# Fitting an antibody to a PepSY domain

How do you grip a surface that mixes greasy side chains, charges and exposed backbone? A binder must cover the first without leaving the others short of partners. That is the problem our antibody Fv faces on a PepSY domain-containing protein from an unclassified Salinisphaera.

The target: MFGAPARLFGACALAMLPAITIAAPNVPISECLDAAAAVKPGEFAKVEYLDPSAEGVPAFVIEVRDNAGGSWELSCDARSGAIYEIESEVPGPDDPRFAGTAELTTADAEARALALVPGRILEVEYEVDANGDPVFELDIEDSDGVERKIEVHAVTGEILETSVEHWEIGIEASERR

The starting antibody: VH: QVQLVQSGAELKKPGSSVKVSCKASGYTFTKSAINWVKQAPGQGLEWIGRIVPGNGGTHYNQDFKDKATLTVDKSTNTAYMELSSLRSEDTAVYYCAREGLLGLDDWGQGTLVTVSS VL: DIQMTQSPSTLSASVGDRVTITCKASENIFDVLSWYQQKPGKAPKLLIYGASSLQTGVPSRFSGSGSGTDFTLTISSLQPDDFATYYCGQHIKRRATFGQGTKVEVK

Backbone model:
């Protein structure tokens, strides 16, 4: 056996390791907070834990209020501690950065999100992505009590992202329902 | 410097109500939730609930949902907890605490509520 | 509701002792775990947040470890100021719960 058939050298010896599927532990929340502060200085308002995130990995999403009063969401890969996404949040759909190009109303976005995930709308947030595109983010509690996040493009109505929220701490910039 | 100053001790009769105040200073009142915690004599800490000052939203411990009512007055940076239908087991020190992101990082000095006939 | 169970309930120790207090959550709370210190007649004080991070001004003899459901507070060399009651607490999903407390008292 240890003279090993030739086919074992390239692949099978790959340590087809046991079925223990222990996911790598998450980094401490403080590691992601430190990384977020290095990218966007300010006050932390909220942390949410998504598993899966839209990227398919577990993520801490950290809201930072900068010194100028701007609100930012920073996504931290919960396994590596790396910041992989930054988005700005605007106060409402009438903000010029959102309203200037948005074609959908909040009600339009709600209807599209509820068609995908039937349930109760908990919160609607208004974001401007890195390309300057307006995006609705909707939190929906589904019939099983699972909180799902749905992003809807405010021009096209396309469902851009979905994720599952397990918990959050802190307070929202916007009102929860 | 964050500071939470609570109203003074109360001596109440069974069946009455009490409203405890918690005046906040040293931070932006709407940026942090205020939590309320009960500690009966010789006992541990028992979470009552929390209130988000910006919108008045509340979350309650199930055991207190019919006992406590949490409110805020944003114009005075003051949080309130009202306890109704007081009974002897409501005798306790009640704390307000500012919710930091990762824990309750600033606490009021406590308010003793005594319920006796 | 997430139940928090501390052990031991009471601990007798001498100055200089290494003190260990454990806290077990009834379900996964990740690292959203805080430790509080309370002295008689005083409000609780946050010592450790995020399971392992020291609050500003807390002496380095305090440390926290753990994640998921099992957590530990350690005082490496007990000082006279450390005789107090200690609580763990969690607040995921915006609903807090506390352990029943561990009283650390003079042997």
């Amino acid at each position: 056996m240890f003279g090993a058939p030739a086919r074992l050298f390239g692949a099978c010896a790959l340590a087809m390791l046991p079925a223990i599927t222990i996911a790598a532990p998450n980094v401490p929340i403080s590691e992601c907070l430190d990384a977020a502060a290095a990218v966007k200085p300010g006050e932390f308002a909220k942390v949410e834990y998504l598993d899966p995130s839209a990227e398919g990995v577990p993520a801490f999403v950290i809201e930072v209020r900068d010194n100028a009063g701007g609100s930012w969401e920073l996504s931290c890969d919960a396994r590596s501690g790396a910041i992989y996404e930054i988005e700005s949040e605007v106060p409402g759909p009438d903000d010029p950065r959102f309203a200037g190009t948005a074609e959908l109303t909040t009600a339009d976005a709600e209807a599209r999100a509820l068609a995908l995930v039937p349930g109760r709308i908990l919160e609607v947030e208004y974001e401007v992505d890195a390309n300057g595109d307006p995006v609705f983010e909707l939190d929906i509690e589904d019939s099983d009590g699972v909180e799902r996040k749905i992003e809807v493009h405010a021009v096209t109505g396309e469902i851009l992202e979905t994720s599952v929220e397990h918990w959050e701490i802190g307070i929202e910039a916007s009102e929860r329902r | 410097q964050v500071q939470l100053v609570q109203s003074g001790a109360e001596l109440k009769k069974p069946g009455s109500s009490v409203k405890v105040s918690c005046k906040a200073s040293g931070y932006t009142f709407t940026k942090s939730a205020i939590n309320w915690v009960k500690q009966a004599p010789g006992q541990g800490l028992e979470w009552i609930g929390r209130i988000v000052p910006g919108n008045g939203g509340t979350h309650y411990n199930q055991d207190f949902k019919d006992k406590a009512t949490l409110t805020v007055d944003k114009s005075t940076n003051t949080a309130y907890m009202e306890l109704s239908s007081l009974r002897s087991e409501d005798t306790a020190v009640y704390y307000c605490a500012r919710e930091g992101l990762l824990g309750l990082d600033d606490w009021g000095q406590g308010t003793l509520v005594t319920v006796s006939s | 509701d997430i139940q928090m169970t501390q052990s031991p309930s009471t601990l007798s120790a001498s100055v200089g002792d290494r003190v260990t207090i454990t806290c077990k959550a009834s379900e996964n709370i990740f690292d959203v775990l805080s430790w509080y210190q309370q002295k008689p007649g005083k409000a609780p004080k946050l010592l450790i947040y995020g399971a392992s991070s020291l609050q500003t001004g807390v002496p380095s003899r305090f440390s926290g470890s753990g994640s998921g459901t099992d957590f530990t507070l350690t005082i490496s060399s007990l000082q006279p100021d450390d005789f107090a009651t200690y609580y763990c607490g969690q607040h995921i999903k915006r609903r807090a719960t506390f352990g029943q407390g561990t009283k650390v008292e003079v042997k």

All structures here are modeled, so every binding effect is a prediction, not a measurement. H: and L: mark the antibody's heavy and light chains, target residues have no prefix, and numbering runs sequentially along each chain. Each trial edits the best design so far, the parent sequence.

## 1. L:Phe30→Leu and L:Asp31→Met

We begin in CDR-L1, where L:Phe30 rests against Tyr49 and Trp167, and L:Asp31 touches Ile29 and hydrogen-bonds to its backbone. Seemingly, this variant's predicted affinity is far lower than the parent sequence's. The model cannot place it reliably, so we can only suspect that losing both a ring and a polar anchor is too much.

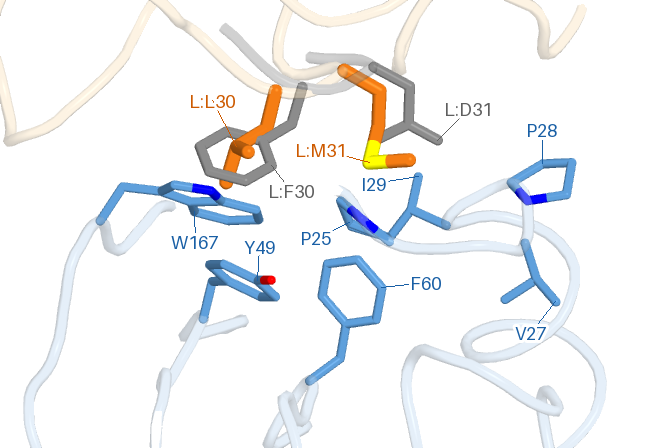
L:Phe30→Leu and L:Asp31→Met beside Ile29, Tyr49 and Trp167, with old side chains gray, new ones orange and target residues blue. Here and below, any dashes link polar atoms that lie close in one sampled model; the text follows the consensus of the predictions, so the two can differ.

## 2. L:Lys93→Arg

In CDR-L3, L:Lys93 only grazes His166, Trp167 and Glu168. Per the model, arginine probably boosts affinity, and we keep it. Its contacts are just as faint, but neighboring L:Arg94 gains a hydrogen bond to the Gly170 backbone, so the benefit may be indirect.

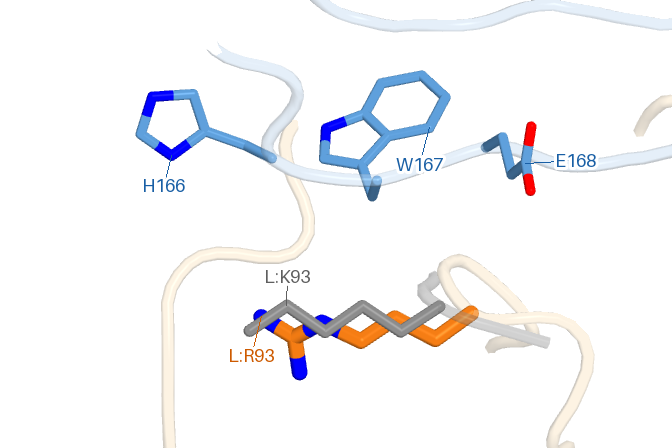
L:Lys93→Arg with His166, Trp167 and Glu168.

## 3. H:Lys31→Arg and H:Gly103→Ser

H:Lys31, in CDR-H1, forms a salt bridge with Glu43, while H:Gly103, in CDR-H3, has no lasting target contact. Together these edits increase predicted affinity, and both carry forward. Arginine keeps the bridge and serine finds no steady partner, so the contacts do not explain the gain.

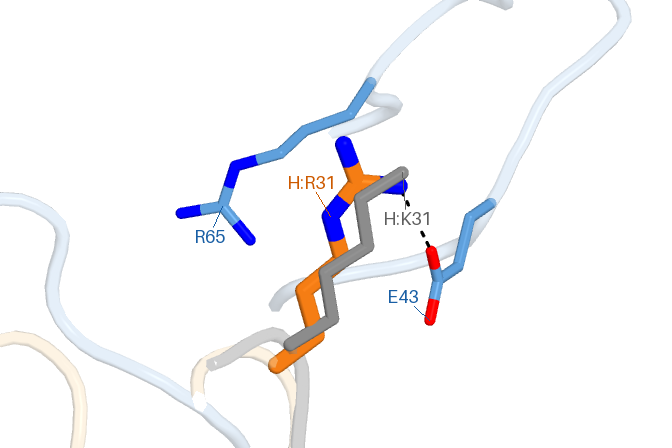
H:Lys31→Arg with Glu43 and Arg65.

## 4. H:Leu101→Ile

H:Leu101 sits among Leu33, Phe44, Lys46, Val47 and Ile169. The isoleucine variant's computed affinity looks about the same, so leucine stays. Isoleucine loses Leu33 and Lys46, but new contacts from H:Leu102 to Ser30 and from L:Ile92 to Ile169 may compensate.

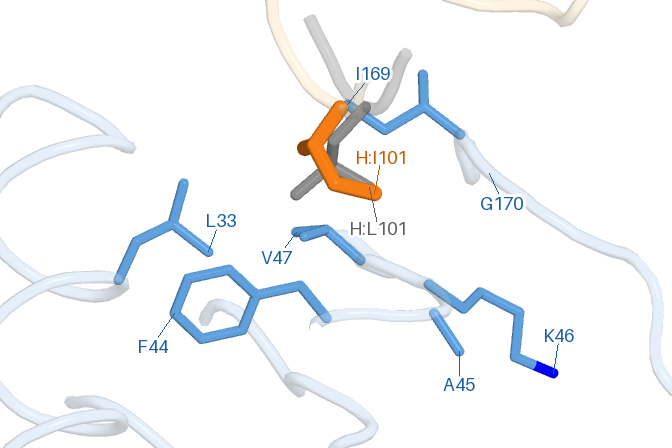
H:Leu101→Ile among Leu33, Phe44, Lys46, Val47 and Ile169.

## 5. H:Leu101→Glu

Now the same leucine, in its largely hydrophobic pocket, becomes an acid. Per the model, this probably lowers affinity sharply. Glutamate retains only Phe44, and L:Asp31 loses its bond to Ile29. Pulling a charge out of water into these surroundings is likely expensive, even with Lys46 nearby.

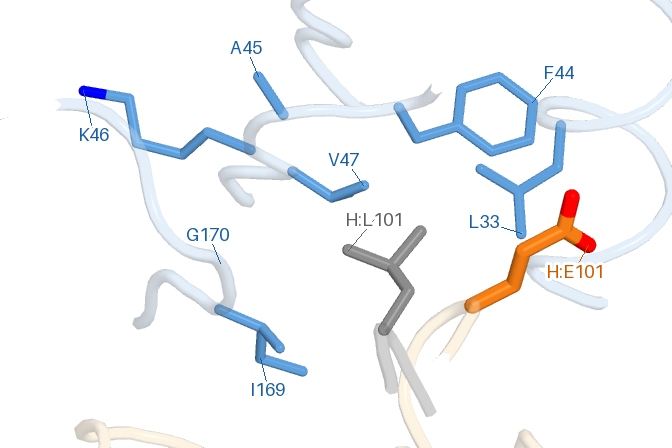
H:Leu101→Glu with Phe44, Lys46, Val47 and Ile169.

## 6. L:Arg93→Asn

In the current parent sequence, L:Arg93 touches Trp167, bonds to the His166 backbone and pairs backbone to backbone with Glu168. The edit increases the binder's predicted affinity, and we adopt it. Asparagine trades the His166 bond for another to the Glu168 backbone. Its short amide plausibly reinforces the pairing with this strand.

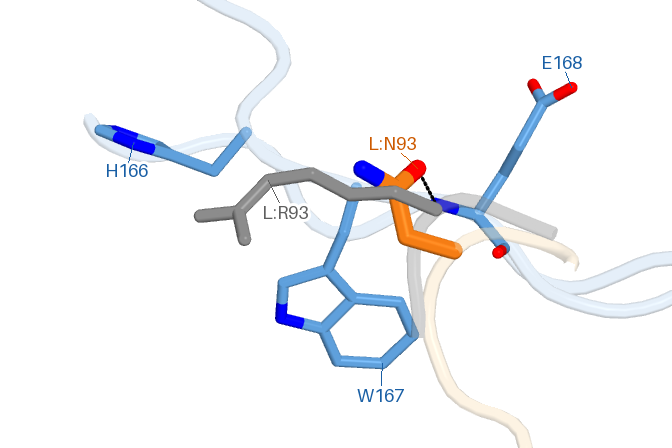
L:Arg93→Asn along His166, Trp167 and Glu168.

## 7. H:Glu99→Tyr and H:Leu101→Met

Back in CDR-H3, H:Glu99 just brushes Gly170, while H:Leu101 fills its pocket. This variant's modeled affinity appears far lower. Tyrosine touches Gly170 and Ile171 and bonds to the Gly170 backbone, but methionine misses Leu33 and Val47, and the light chain loses contacts with Phe60 and Ile169. The new bond may come at the expense of overall fit.

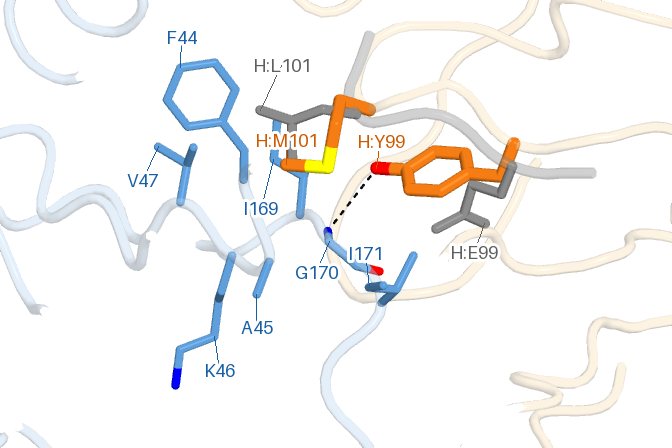
H:Glu99→Tyr and H:Leu101→Met with Phe44, Ile169, Gly170 and Ile171.

## 8. H:Arg50→Lys and H:Asn55→Leu

In CDR-H2, H:Arg50 hydrogen-bonds to the Gly170 backbone, and H:Asn55 skims Glu172 and Ser174. The model suggests this pair lowers affinity. Lysine holds no steady contact, and leucine merely skims Ser174 and Glu175. The lost bond is a plausible cause, though neither edit is tested alone.

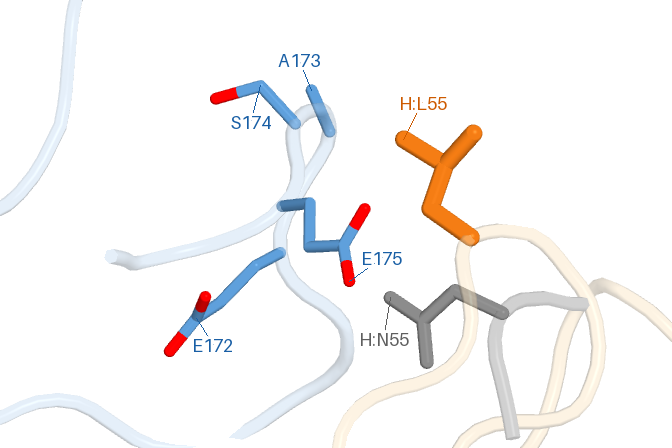
H:Asn55→Leu near Glu172, Ser174 and Glu175.

## 9. H:Val52→Ser and H:Leu101→Tyr

H:Val52 leans on Ile171 from CDR-H2, and H:Leu101 still occupies the pocket. These edits greatly decrease predicted affinity. Serine hardly reaches Ile171, and tyrosine keeps only Leu33, perhaps because its ring is too bulky. Two hydrophobic contacts suffer at once, so we cannot divide the blame.

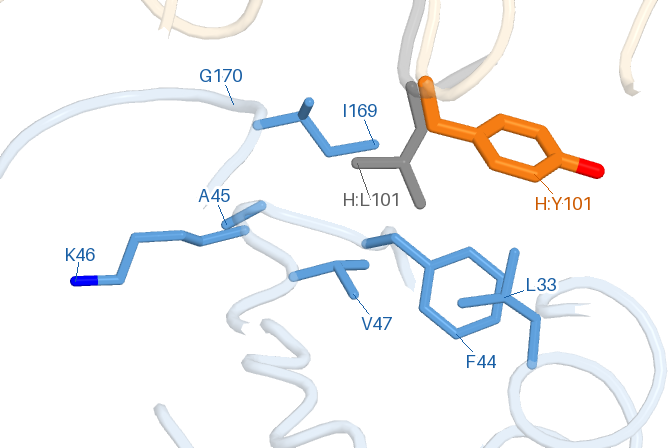
H:Leu101→Tyr with Leu33, Phe44, Val47 and Ile169.

## 10. H:Leu104→Phe

H:Leu104, in CDR-H3, makes no persistent contact with the target. Seemingly, computed affinity is about the same with phenylalanine, and we keep leucine. The ring also stays clear of the target, which probably explains the indifference.

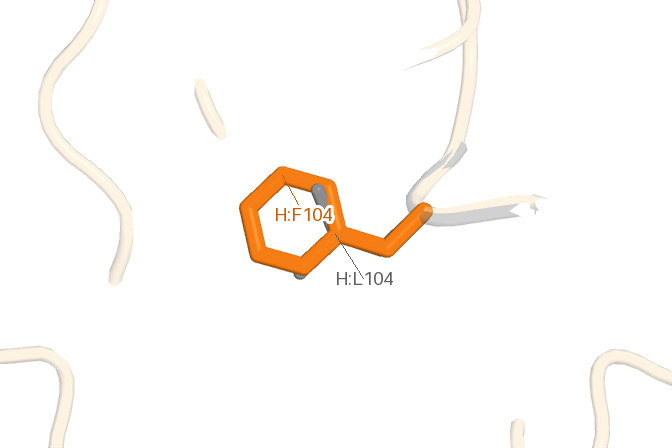
H:Leu104→Phe, with no target residue close enough to draw.

## 11. L:Phe30→Tyr and L:Arg94→Pro

L:Phe30 now meets Tyr49, Phe60 and Trp167, while L:Arg94 forms salt bridges with Glu168 and Glu172. Per the model, the pair probably lowers affinity a great deal. Tyrosine loses Phe60, proline holds nothing, and L:Asn93 loses Trp167 and one bond to Glu168. Proline may distort the loop, though the added hydroxyl could also hurt.

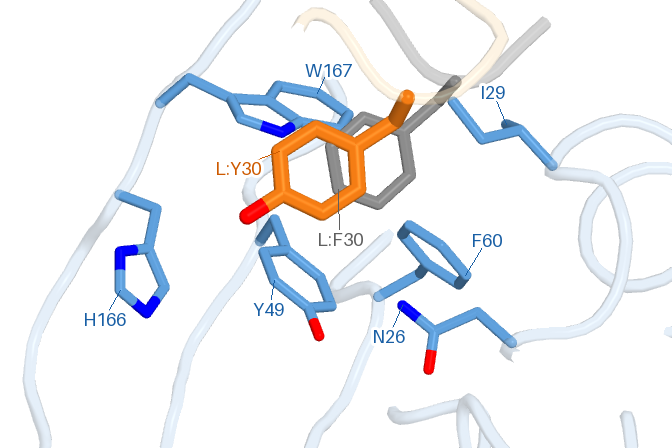
L:Phe30→Tyr with Tyr49, Phe60 and Trp167.

## 12. H:Arg31→Phe and L:Asp31→Tyr

H:Arg31 bridges to Glu43, close to the like-charged Arg65. L:Asp31 touches Pro28 and Ile29 and bonds to the latter's backbone. The edits decrease predicted affinity steeply. Phenylalanine lies against Glu43, Arg65 and Arg176, while tyrosine keeps Pro28 but bonds to the Asn26 backbone instead. Apparently the new contacts cannot replace the original polar pairings.

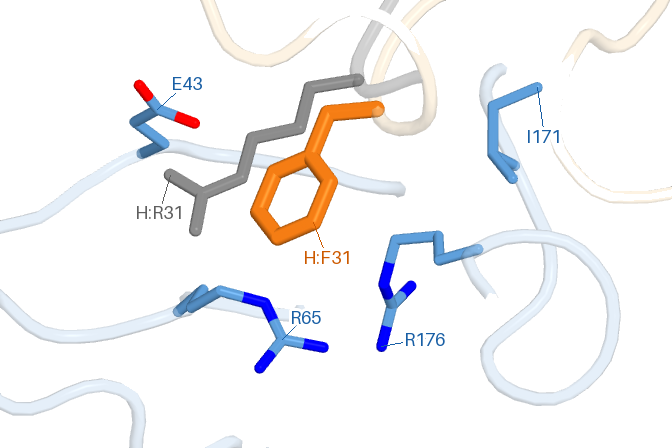
H:Arg31→Phe with Glu43, Arg65 and Arg176.

## 13. L:Asp31→Glu and L:Arg94→Asn

Here we replace the aspartate bonded to Ile29 and the arginine bridging to Glu168 and Glu172. The variant's predicted affinity comes out higher, and both edits join the parent sequence. Glutamate preserves the Ile29 bond. Asparagine gives up the bridges but bonds to the Gly170 backbone and touches Ile169, as L:His91 now does too. A closer fit may outweigh the salt bridges, though neither edit can claim sole credit.

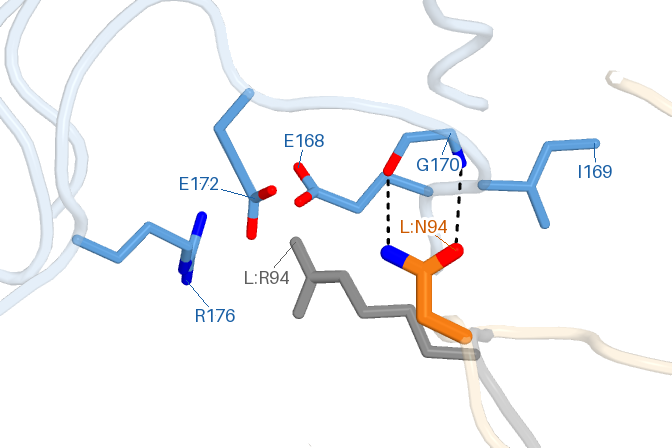
L:Arg94→Asn with Glu168, Ile169, Gly170 and Glu172.

## 14. H:Val52→Ile

We return to the valine resting on Ile171. Per the model, isoleucine probably leaves affinity about where it is, so valine remains. The contact is unchanged, suggesting the extra carbon finds little more to cover.

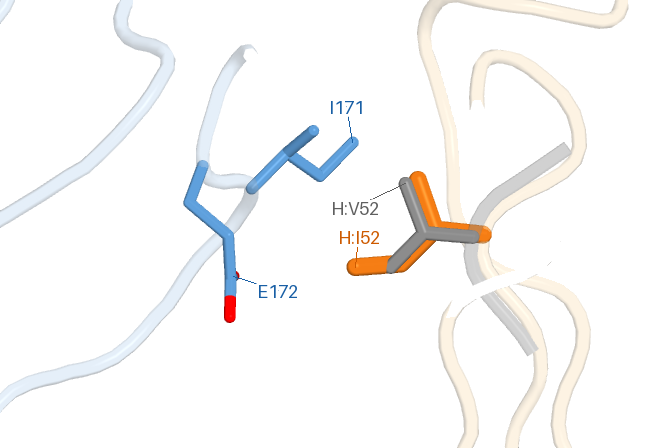
H:Val52→Ile beside Ile171 and Glu172.

## 15. H:Ser32→Gly and L:Asn93→Ile

H:Ser32, in CDR-H1, grazes Ile171, while L:Asn93 touches Trp167 and bonds to the Glu168 backbone. These edits markedly decrease predicted affinity. Glycine still grazes Ile171. Isoleucine keeps Trp167 but loses the bonds, and L:His91 and L:Asn94 release Ile169. CDR-L3 seems to loosen from the strand, although glycine may contribute.

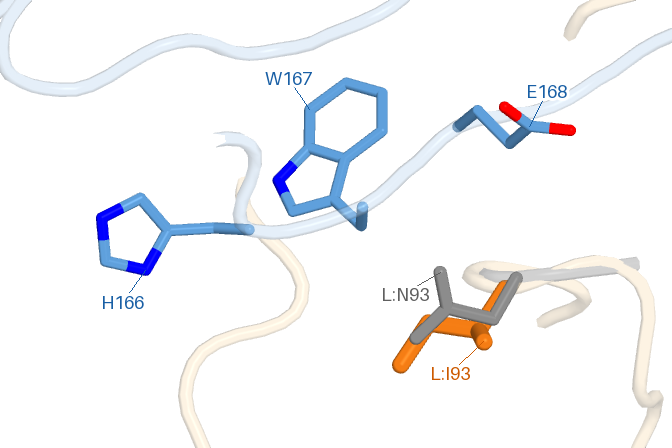
L:Asn93→Ile along His166, Trp167 and Glu168.

## 16. L:Phe30→Trp

This edit enlarges the ring that meets Tyr49, Phe60 and Trp167. Seemingly, the variant's modeled affinity is lower. Tryptophan swaps Phe60 for His166, L:Glu31 loses its Ile29 bond, and H:Leu101 loses Ile169. The larger ring probably nudges its neighbors out of position.

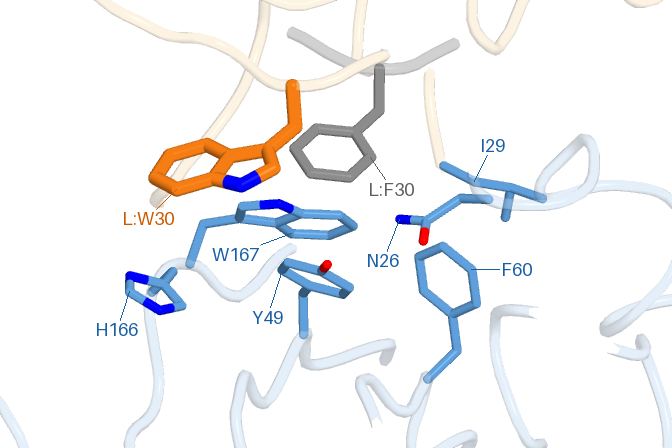
L:Phe30→Trp with Tyr49, Phe60, His166 and Trp167.

## What this target wants

The best design comes from trial 13. It carries H:Lys31→Arg, H:Gly103→Ser, L:Asp31→Glu, L:Lys93→Asn and L:Arg94→Asn. Its interface is confidently modeled, and its predicted binding is far better than the starting antibody's.

The final antibody: VH: QVQLVQSGAELKKPGSSVKVSCKASGYTFTRSAINWVKQAPGQGLEWIGRIVPGNGGTHYNQDFKDKATLTVDKSTNTAYMELSSLRSEDTAVYYCAREGLLSLDDWGQGTLVTVSS VL: DIQMTQSPSTLSASVGDRVTITCKASENIFEVLSWYQQKPGKAPKLLIYGASSLQTGVPSRFSGSGSGTDFTLTISSLQPDDFATYYCGQHINNRATFGQGTKVEVK

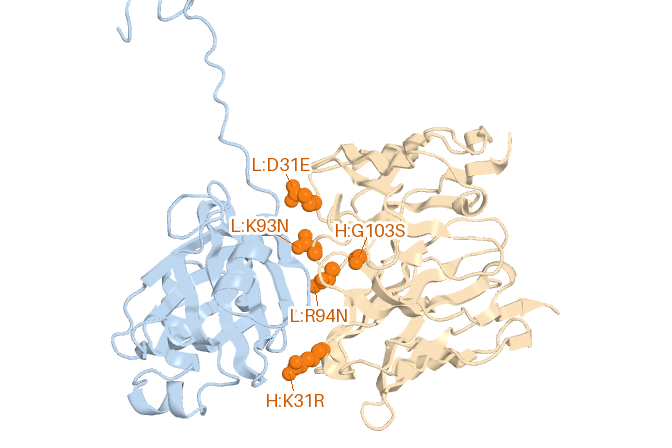
The final complex, with the target pale blue, the binder pale orange and side chains that differ from the start as orange spheres.

The predictions favor hydrophobic side chains of the proper size: leucine or isoleucine at H:101 for the Phe44, Val47 and Ile169 pocket, valine or isoleucine at H:52 against Ile171, and phenylalanine at L:30 against Tyr49, Phe60 and Trp167.

Around them, the predictions favor polar groups that meet the target's backbone: asparagines at L:93 and L:94 for Glu168 and Gly170, arginine at H:50 for Gly170, and an acid at L:31 for Ile29. A positive charge at H:31 pairs with Glu43, whereas the salt bridges from L:94 appear dispensable.

They argue against an acid in the H:101 pocket and a bulkier ring at L:30. Less certainly, since the evidence comes from paired edits, they also discourage trading those polar partners for hydrophobic side chains.